# Nanobody edits against a DUF5830 family protein

Target, a DUF5830 family protein from *Halocatena marina*: MSDDPIEIGVQLLERLEHAELSLAETIDRLETITTHPATTRAILETAQARGIIERDGATVKPVGGRFLQFQSEVITKDGDFTCRRCGSQLSTGYFMRLEAGEHGPFGSTCIRKVTGRE

Starting nanobody, numbered sequentially along the chain: QVKLEESGGGLVQAGRSLRLSCAASEHIDSFQIMGWFRQAPGKERESVAVIFIPGGLTSYADSVKGRFTISRDNAKKTLYLQMNSLKPEDTAVYYCAAKLRSSPNEVSWGQGTQVTVSS

The predicted pose of the binder on its target:
């Protein structure tokens, strides 16, 4: 259970490894946390104010990128899960370990898409 | 061209502390992000600690949280890594790295400084 969707969202954006994303692609990732538009705007504004992302029109550029590729940031758990991004049933869930809490589960394909890790 | 020079490495007994320094050729506020990385023999280089310069947010690898602290001194154009409670597993070459705000696709690297932690 997430106690602070703004902090989870900011930490998610901090961990993005993409060189850049469209605003739509960025919102796709944030919708794994919250579907509330005011919360999504607060996450983006907070992340930008903290220097975690830069915005150029409809383009979002994560600042951290590969600087934040820590070996222990993605964990797996066996169980019975539903992917937060695509809704598929999973026997193995992938989670991002964030300071504000674990974020997931995701399938293996969706976690790679969400983080830009490849 | 950005130059980064690490210093402060050495041989240290487990449980002790060491402070690494990274002298930069540019003012700290010209960077978007700075960080410390390390590479042990036979392993891939990994992030240890980073600082987002505009907002001052710091982030650490799980293996060093609570033991290592990244900081900076703008007047001296220097980034620091305070390493407390050192373990043999921290033995590695430590690198300073940074991205300029003006060149966001380029990472500048220092030459590295060896840290060896004996049991």
């Amino acid at each position: 259970m997430s106690d602070d969707p703004i902090e989870i969202g900011v930490q998610l954006l901090e961990r993005l490894e993409h060189a850049e994303l469209s605003l739509a692609e960025t919102i796709d990732r944030l919708e794994t946390i919250t579907t509330h538009p005011a919360t999504t705007r607060a996450i983006l504004e907070t992340a930008q104010a903290r220097g975690i992302i830069e915005r150029d029109g409809a383009t979002v550029k994560p600042v951290g990128g590969r600087f934040l590729q820590f070996q222990s940031e993605v964990i797996t758990k066996d169980g019975d899960f539903t992917c937060r991004r695509c809704g598929s049933q999973l026997s193995t869930g992938y989670f991002m370990r964030l300071e504000a809490g674990e974020h997931g589960p995701f399938g293996s394909t969706c976690i790679r898409k969400v983080t830009g890790r490849e | 061209q950005v130059k980064l020079e690490e210093s402060g490495g050495g041989l240290v007994q487990a449980g002790r502390s060491l402070r690494l320094s990274c002298a930069a050729s540019e003012h700290i506020d010209s960077f978007q992000i700075m960080g410390w990385f390390r590479q042990a023999p036979g392993k891939e280089r990994e992030s240890v600690a980073v600082i987002f310069i505009p907002g001052g947010l710091t982030s650490y690898a799980d293996s060093v949280k609570g033991r290592f602290t990244i900081s900076r001194d703008n007047a001296k154009k220097t980034l620091y890594l305070q390493m407390n409670s050192l373990k043999p597993e921290d033995t590695a070459v430590y690198y300073c790295a940074a991205k300029l705000r003006s060149s966001p696709n380029e990472v500048s690297w220092g030459q590295g400084t060896q840290v060896t932690v004996s049991s």

All structures and binding effects described here were computed, and none should be taken as an experimental result.

## CDR2 and the neighbouring loops

Variant 1 combined F52H, G55L and S59Q in the binder's CDR2. The starting design, which served as the running best, could not be placed reliably on the target, so its residues had no assignable partners. The edits were predicted to destabilize the complex. Placement remained uncertain, leaving no contacts to explain the loss.

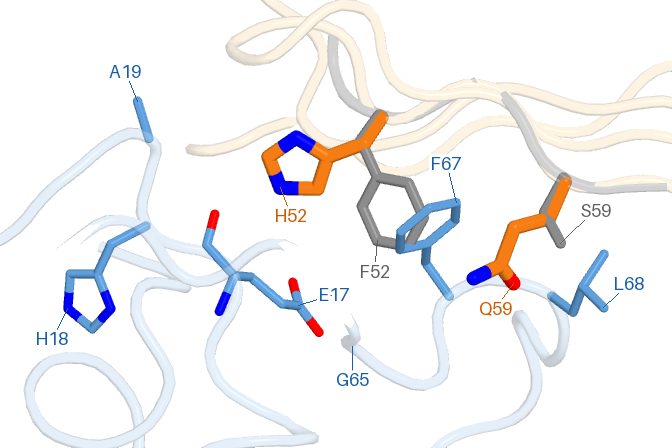
F52H and S59Q near target E17, H18, F67 and L68, with the old binder overlaid on the new pose (old side chains gray, new ones orange, target residues blue). Dashes in these pictures mark polar contacts in a single prediction; the text follows the consensus of the predictions, so the two can differ.

Variant 2 made the single edit S59D, replacing a small CDR2 hydroxyl of unknown contacts with a carboxylate. The modelled interaction got weaker, and the binder still had no settled position. The target is rich in acidic residues, so added negative charge may have been unfavorable.

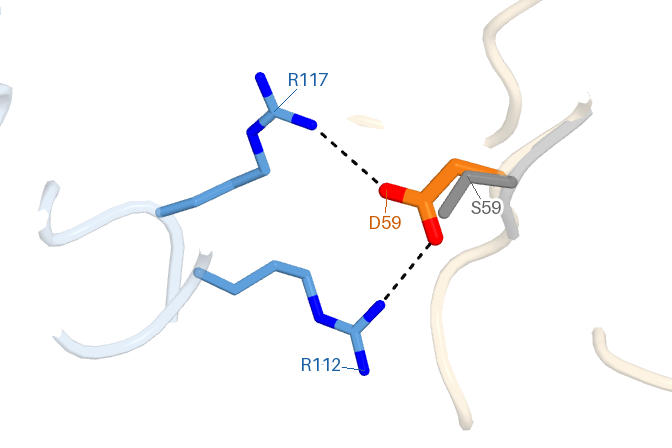
S59D with target R112 and R117, the old binder overlaid on the new pose.

In variant 3, L57S shortened a CDR2 side chain, while E106Y and V107I made CDR3 more hydrophobic. None of the old residues had a defined partner. Together the edits were predicted to destabilize the complex. No dependable binding geometry emerged, and their separate effects could not be distinguished.

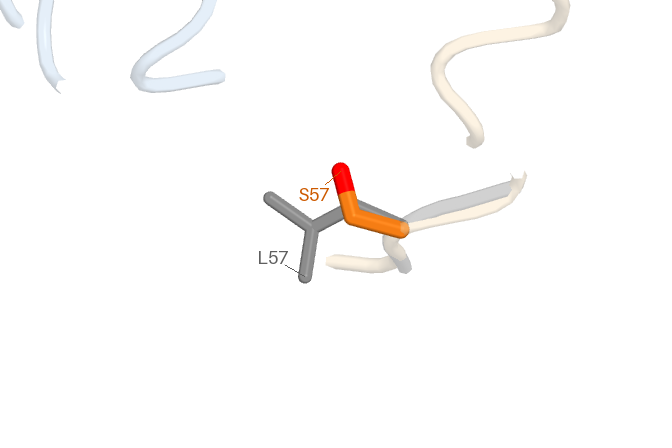
L57S, with the old binder overlaid on the new pose and no target residue close enough to draw.

Variant 4 joined G35L in CDR1 to P54Q and L57M in CDR2, all at sites without established contacts. The modelled interaction weakened and its geometry stayed unresolved. Replacing a glycine and a proline can alter backbone preferences, although nothing tied the loss to that effect.

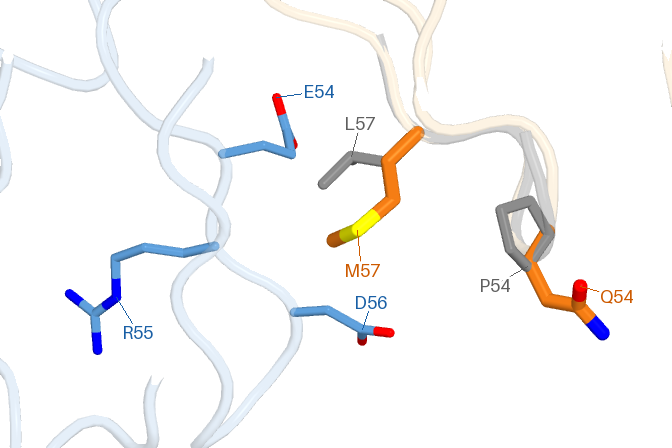
L57M and P54Q near target E54, R55 and D56, the old binder overlaid on the new pose.

Variant 5 carried G55D in CDR2 with A98S and R101S in CDR3, where the original partners were likewise unknown. The prediction was a less stable complex, again without a trustworthy orientation. Adding an acid and removing a base made the binder more negative, which may have suited the acidic target poorly.

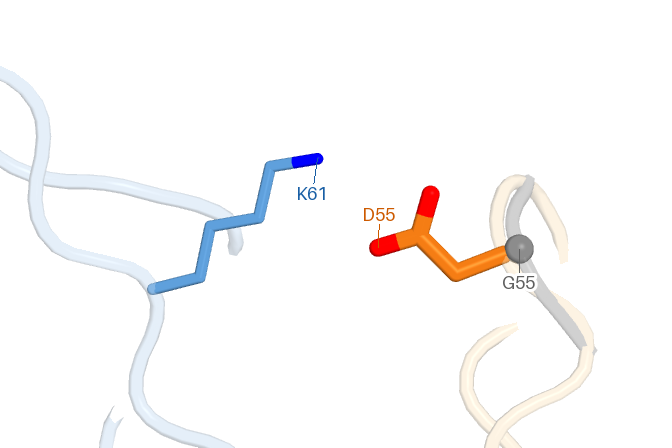
G55D with target K61, the old binder overlaid on the new pose.

Variant 6 introduced two tryptophans, V50W in CDR2 and A98W in CDR3, in place of small side chains with no assigned contacts. The computed interaction became weaker. Neither indole found a reliable partner; crowding between the binder's own loops was one possible cause.

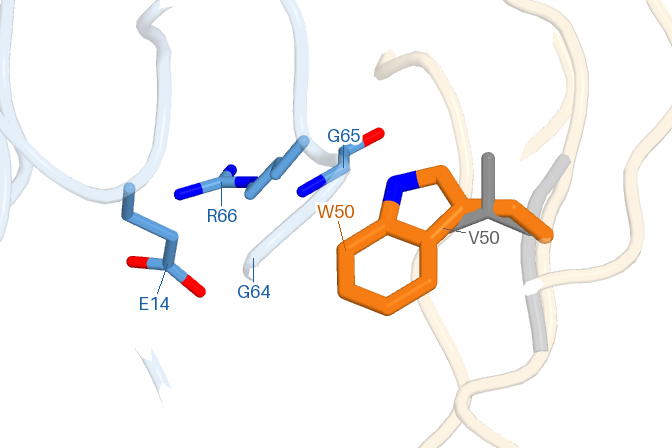
V50W near target E14, G64, G65 and R66, the old binder overlaid on the new pose.

## In and around CDR1

Variant 7 edited each loop once, with I33T in CDR1, L57S in CDR2 and R101Y in CDR3. What the old residues touched was undetermined. This set was predicted to destabilize the complex. It exchanged two aliphatic groups and a positive charge for hydroxyl-bearing side chains, but yielded no firm contacts to show which mattered.

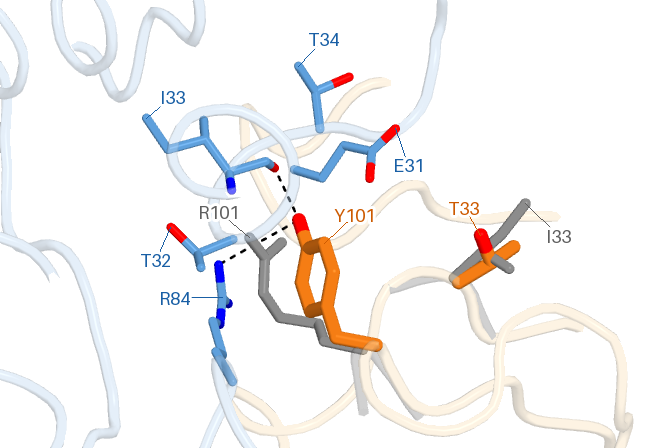
R101Y and I33T near target E31, T32, I33, T34 and R84, the old binder overlaid on the new pose.

Variant 8 combined I33V and G35H in CDR1 with R101K in CDR3, again at positions lacking known partners. The modelled interaction got weaker, and the binder's location remained doubtful. Two edits were conservative, but that alone did not make the new histidine responsible.

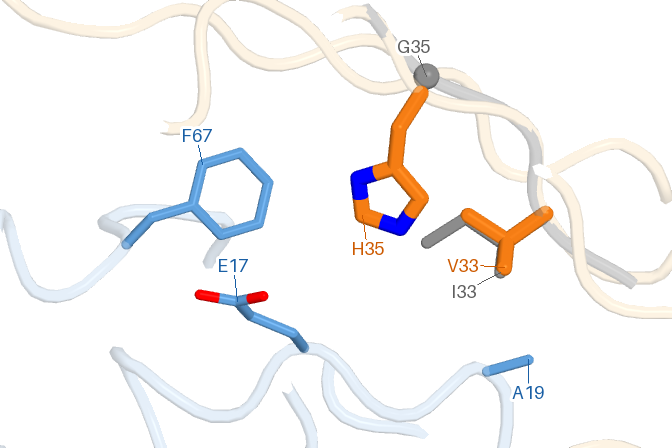
I33V and G35H near target E17, A19 and F67, the old binder overlaid on the new pose.

Variant 9 contained only I33W, replacing a branched CDR1 side chain whose contacts were undefined. The edit was predicted to destabilize the complex. A larger hydrophobic surface did not anchor the binder, and the broad ring may have fitted this position less well than isoleucine.

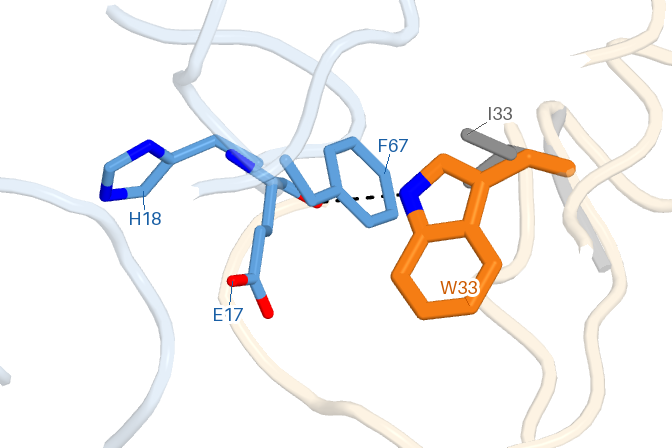
I33W near target E17, H18 and F67, the old binder overlaid on the new pose.

Variant 10 changed three consecutive CDR1 residues through I33V, M34F and G35F; none had an identified target contact. A weaker interaction was computed, with no credible docking arrangement. Residue 34 usually points into the nanobody core, so adjacent phenylalanines might have strained the fold.

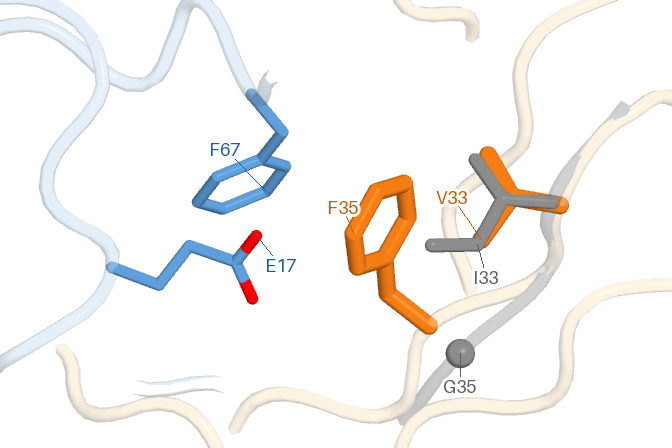
I33V and G35F near target E17 and F67, the old binder overlaid on the new pose.

## CDR2 and the adjoining face

Variant 11 made F52L alone, exchanging an aromatic CDR2 residue of uncertain contacts for an aliphatic one. The modelled interaction weakened, and the leucine gained no dependable partner. Because both residues are hydrophobic, the result suggested that the ring's size or flat shape was useful.

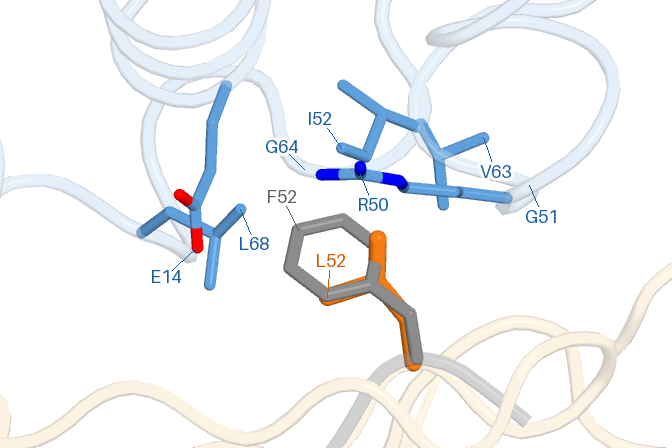
F52L near target E14, G51, I52, V63 and L68.

Variant 12 paired G55V with L57R, two CDR2 sites with no defined contacts in the running best. The predicted stability of the complex was essentially unchanged. Contacts could now be assigned, however: binder V55 lay against target R50, and binder R57 formed a salt bridge with target E14 while touching target I52. The cost of desolvating charges or restricting the loop may have offset these interactions. The edits were not kept.

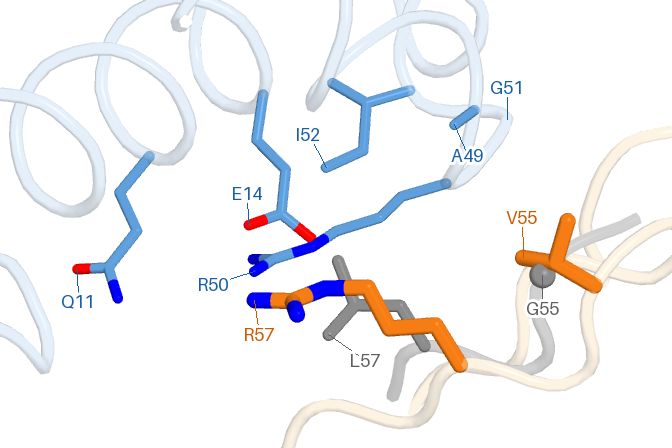
L57R and G55V near target E14, A49, R50, G51 and I52.

Variant 13 placed aromatic rings at three sites without known partners, through L57Y and S59Y in CDR2 and A97F in CDR3. The edits were predicted to destabilize the complex. None of the rings had a secure contact, and their combined bulk may have obstructed a close approach.

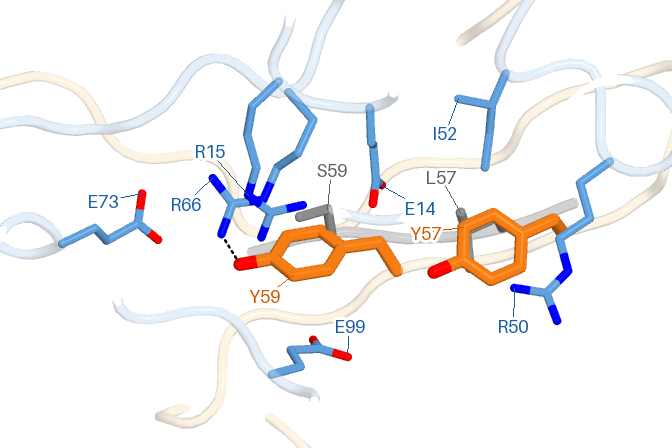
S59Y and L57Y near target E14, R15, R50, I52 and E99.

Variant 14 consisted of G35Y, at the end of CDR1, where the glycine had no assigned partner. The modelled interaction got weaker and the orientation stayed ambiguous. As in the earlier variants with leucine, histidine or phenylalanine here, there may have been little room for a large side chain.

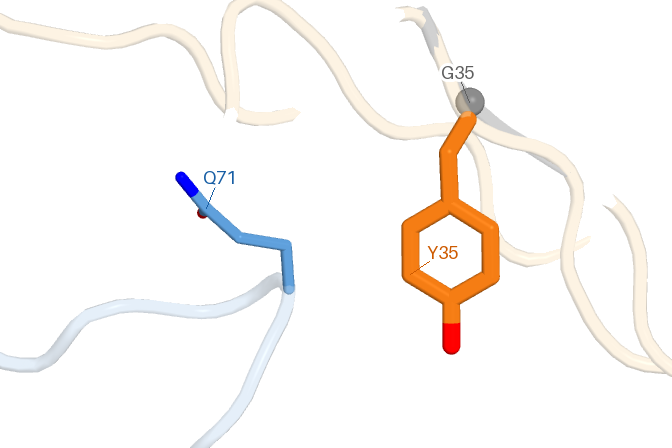
G35Y with target Q71, the old binder overlaid on the new pose.

Variant 15 combined Q32L and G35Y in CDR1 with S59D in CDR2, all at sites whose contacts were unresolved. The complex was predicted to be less stable, with no reliable placement. G35Y and S59D had each been unfavorable alone, so this said little about Q32L.

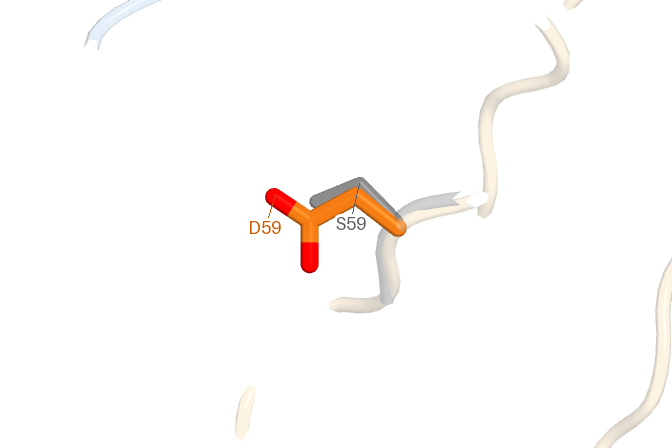
S59D, with the old binder overlaid on the new pose and no target residue within drawing range.

Variant 16 made the single edit L57G, removing a CDR2 side chain that had no established partner. The edit was predicted to stabilize the complex, and this variant became the running best. The binder now had a definable position, although G57 itself made no persistent target contact. Glycine may have relieved crowding or allowed a backbone conformation that helped other residues reach the target.

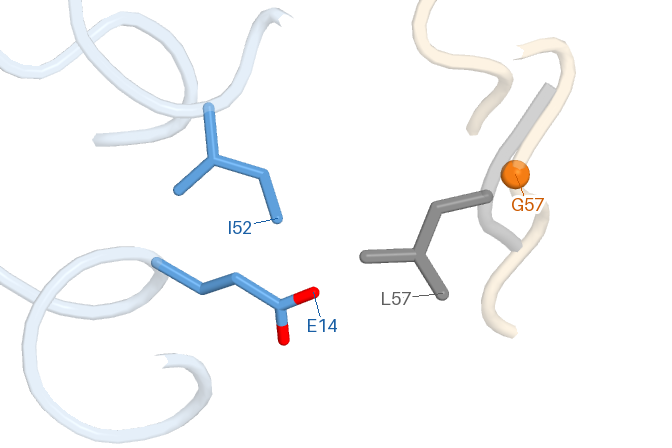
L57G near target E14 and I52.

## CDR1 and the flanks of CDR3

Variant 17 applied Q32L in CDR1, G57S in CDR2 and E106K in CDR3. In the running best, binder Q32 hydrogen-bonded to target E54 and touched target V63, whereas binder G57 and E106 had no lasting contacts. The modelled interaction became much weaker, and the binder lost its defined position. Giving up the flexibility of glycine was a plausible cause, but the three edits were not separated.

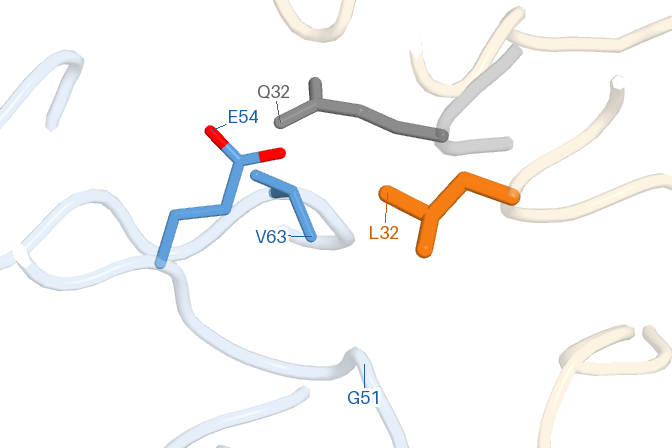
Q32L near target G51, E54 and V63.

Variant 18 paired Q32L with A98G in CDR3. Binder Q32 had the same contacts with target E54 and V63, and binder A98 only grazed target F67. The pair was predicted to stabilize the complex, and both edits entered the running best. L32 rested against target E54 without the hydrogen bond or the V63 contact, while G98 remained marginally in contact with target F67. These contacts did not explain the gain. The glutamine's hydrogen bond was evidently dispensable here, which pointed to G57S or E106K as contributing to the loss in variant 17.

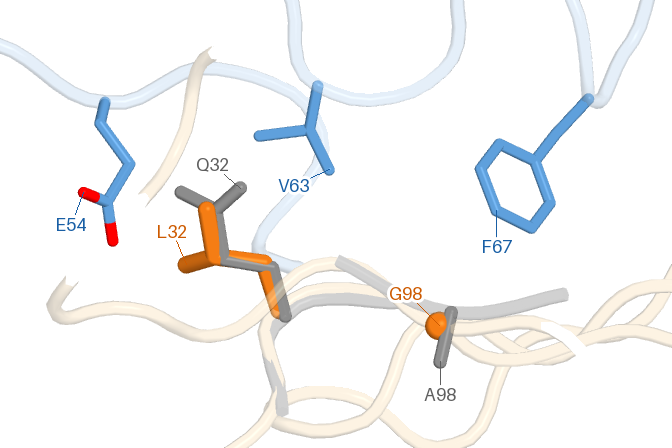
Q32L and A98G near target E54, V63 and F67.

Variant 19 combined F52Y and P54A in CDR2 with G98I in CDR3. Binder F52 had lain against target E14, I52, V63, G64 and L68, binder P54 had touched target G51, and binder G98 had only brushed target F67. The modelled interaction got stronger, and all three edits were retained.

Y52 hydrogen-bonded to target E14 and contacted target E14, G51, I52 and V63, no longer reaching G64 or L68. A54 had no consistent partner, and I98 still made only slight contact with target F67. In the framework, binder S47 gained contact with target Q69, including hydrogen bonds to its backbone. Tyrosine plausibly suited a site that offered both nonpolar surface and a carboxylate, but the gain could not be credited to one edit.

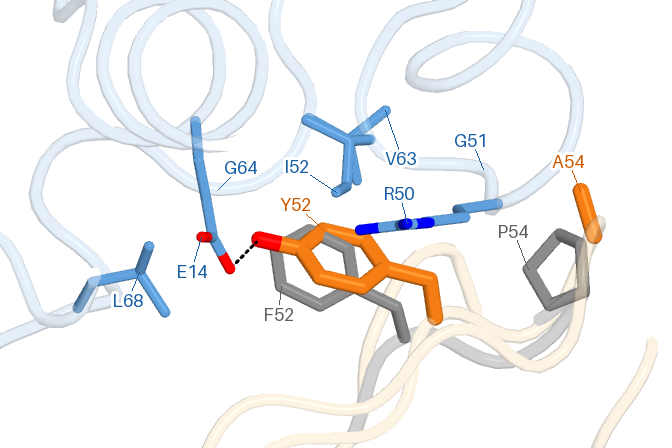
F52Y and P54A near target E14, R50, G51, I52 and V63.

## The interface as a whole

The best design overall was variant 19, carrying Q32L, F52Y, P54A, L57G and A98I relative to the start. It was predicted to form a far more stable complex than the starting nanobody, with moderate confidence in the interface.

Final nanobody: QVKLEESGGGLVQAGRSLRLSCAASEHIDSFLIMGWFRQAPGKERESVAVIYIAGGGTSYADSVKGRFTISRDNAKKTLYLQMNSLKPEDTAVYYCAIKLRSSPNEVSWGQGTQVTVSS

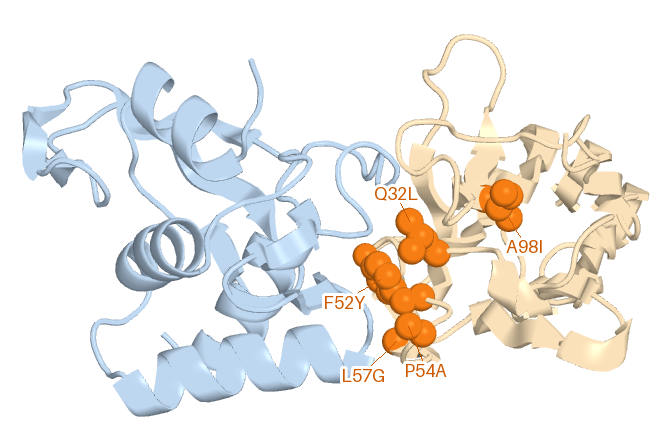
The final complex, with the target pale blue, the binder pale orange and side chains that differ from the start as orange spheres.

The predictions favored a hydrophobic centre around the target's V63–F70 loop. Target F67 was surrounded by binder I33, F37, V50, A97, V107 and K99, whose side chain is largely aliphatic. Binder I33 also touched target V63, V50 touched target L68, and S47, S59 and A61 met target F70. Most of these positions held nonpolar or small side chains, and the framework supplied part of the surface.

Around this centre, the modelled interface paired target acids with donors and positive charges. Target E14 accepted hydrogen bonds from binder Y52 and S59, while target E54 and E99 formed salt bridges with binder R101 and K65, respectively. Further hydrogen bonds linked binder S47, K99 and G57 to the backbones of target Q69, V63 and R50, respectively.

The predictions thus favored a binder with glycine at 57, a large aromatic ring at 52, preferably one able to donate a hydrogen bond, a small polar residue at 59 and basic residues facing the acidic rim. Single edits argued against tryptophan at 33, tyrosine at 35, leucine at 52 and aspartate at 59, although all were judged before the binder had a reliable position. More tentatively, the combined edits disfavored crowding the binding face with large rings or making it more negative.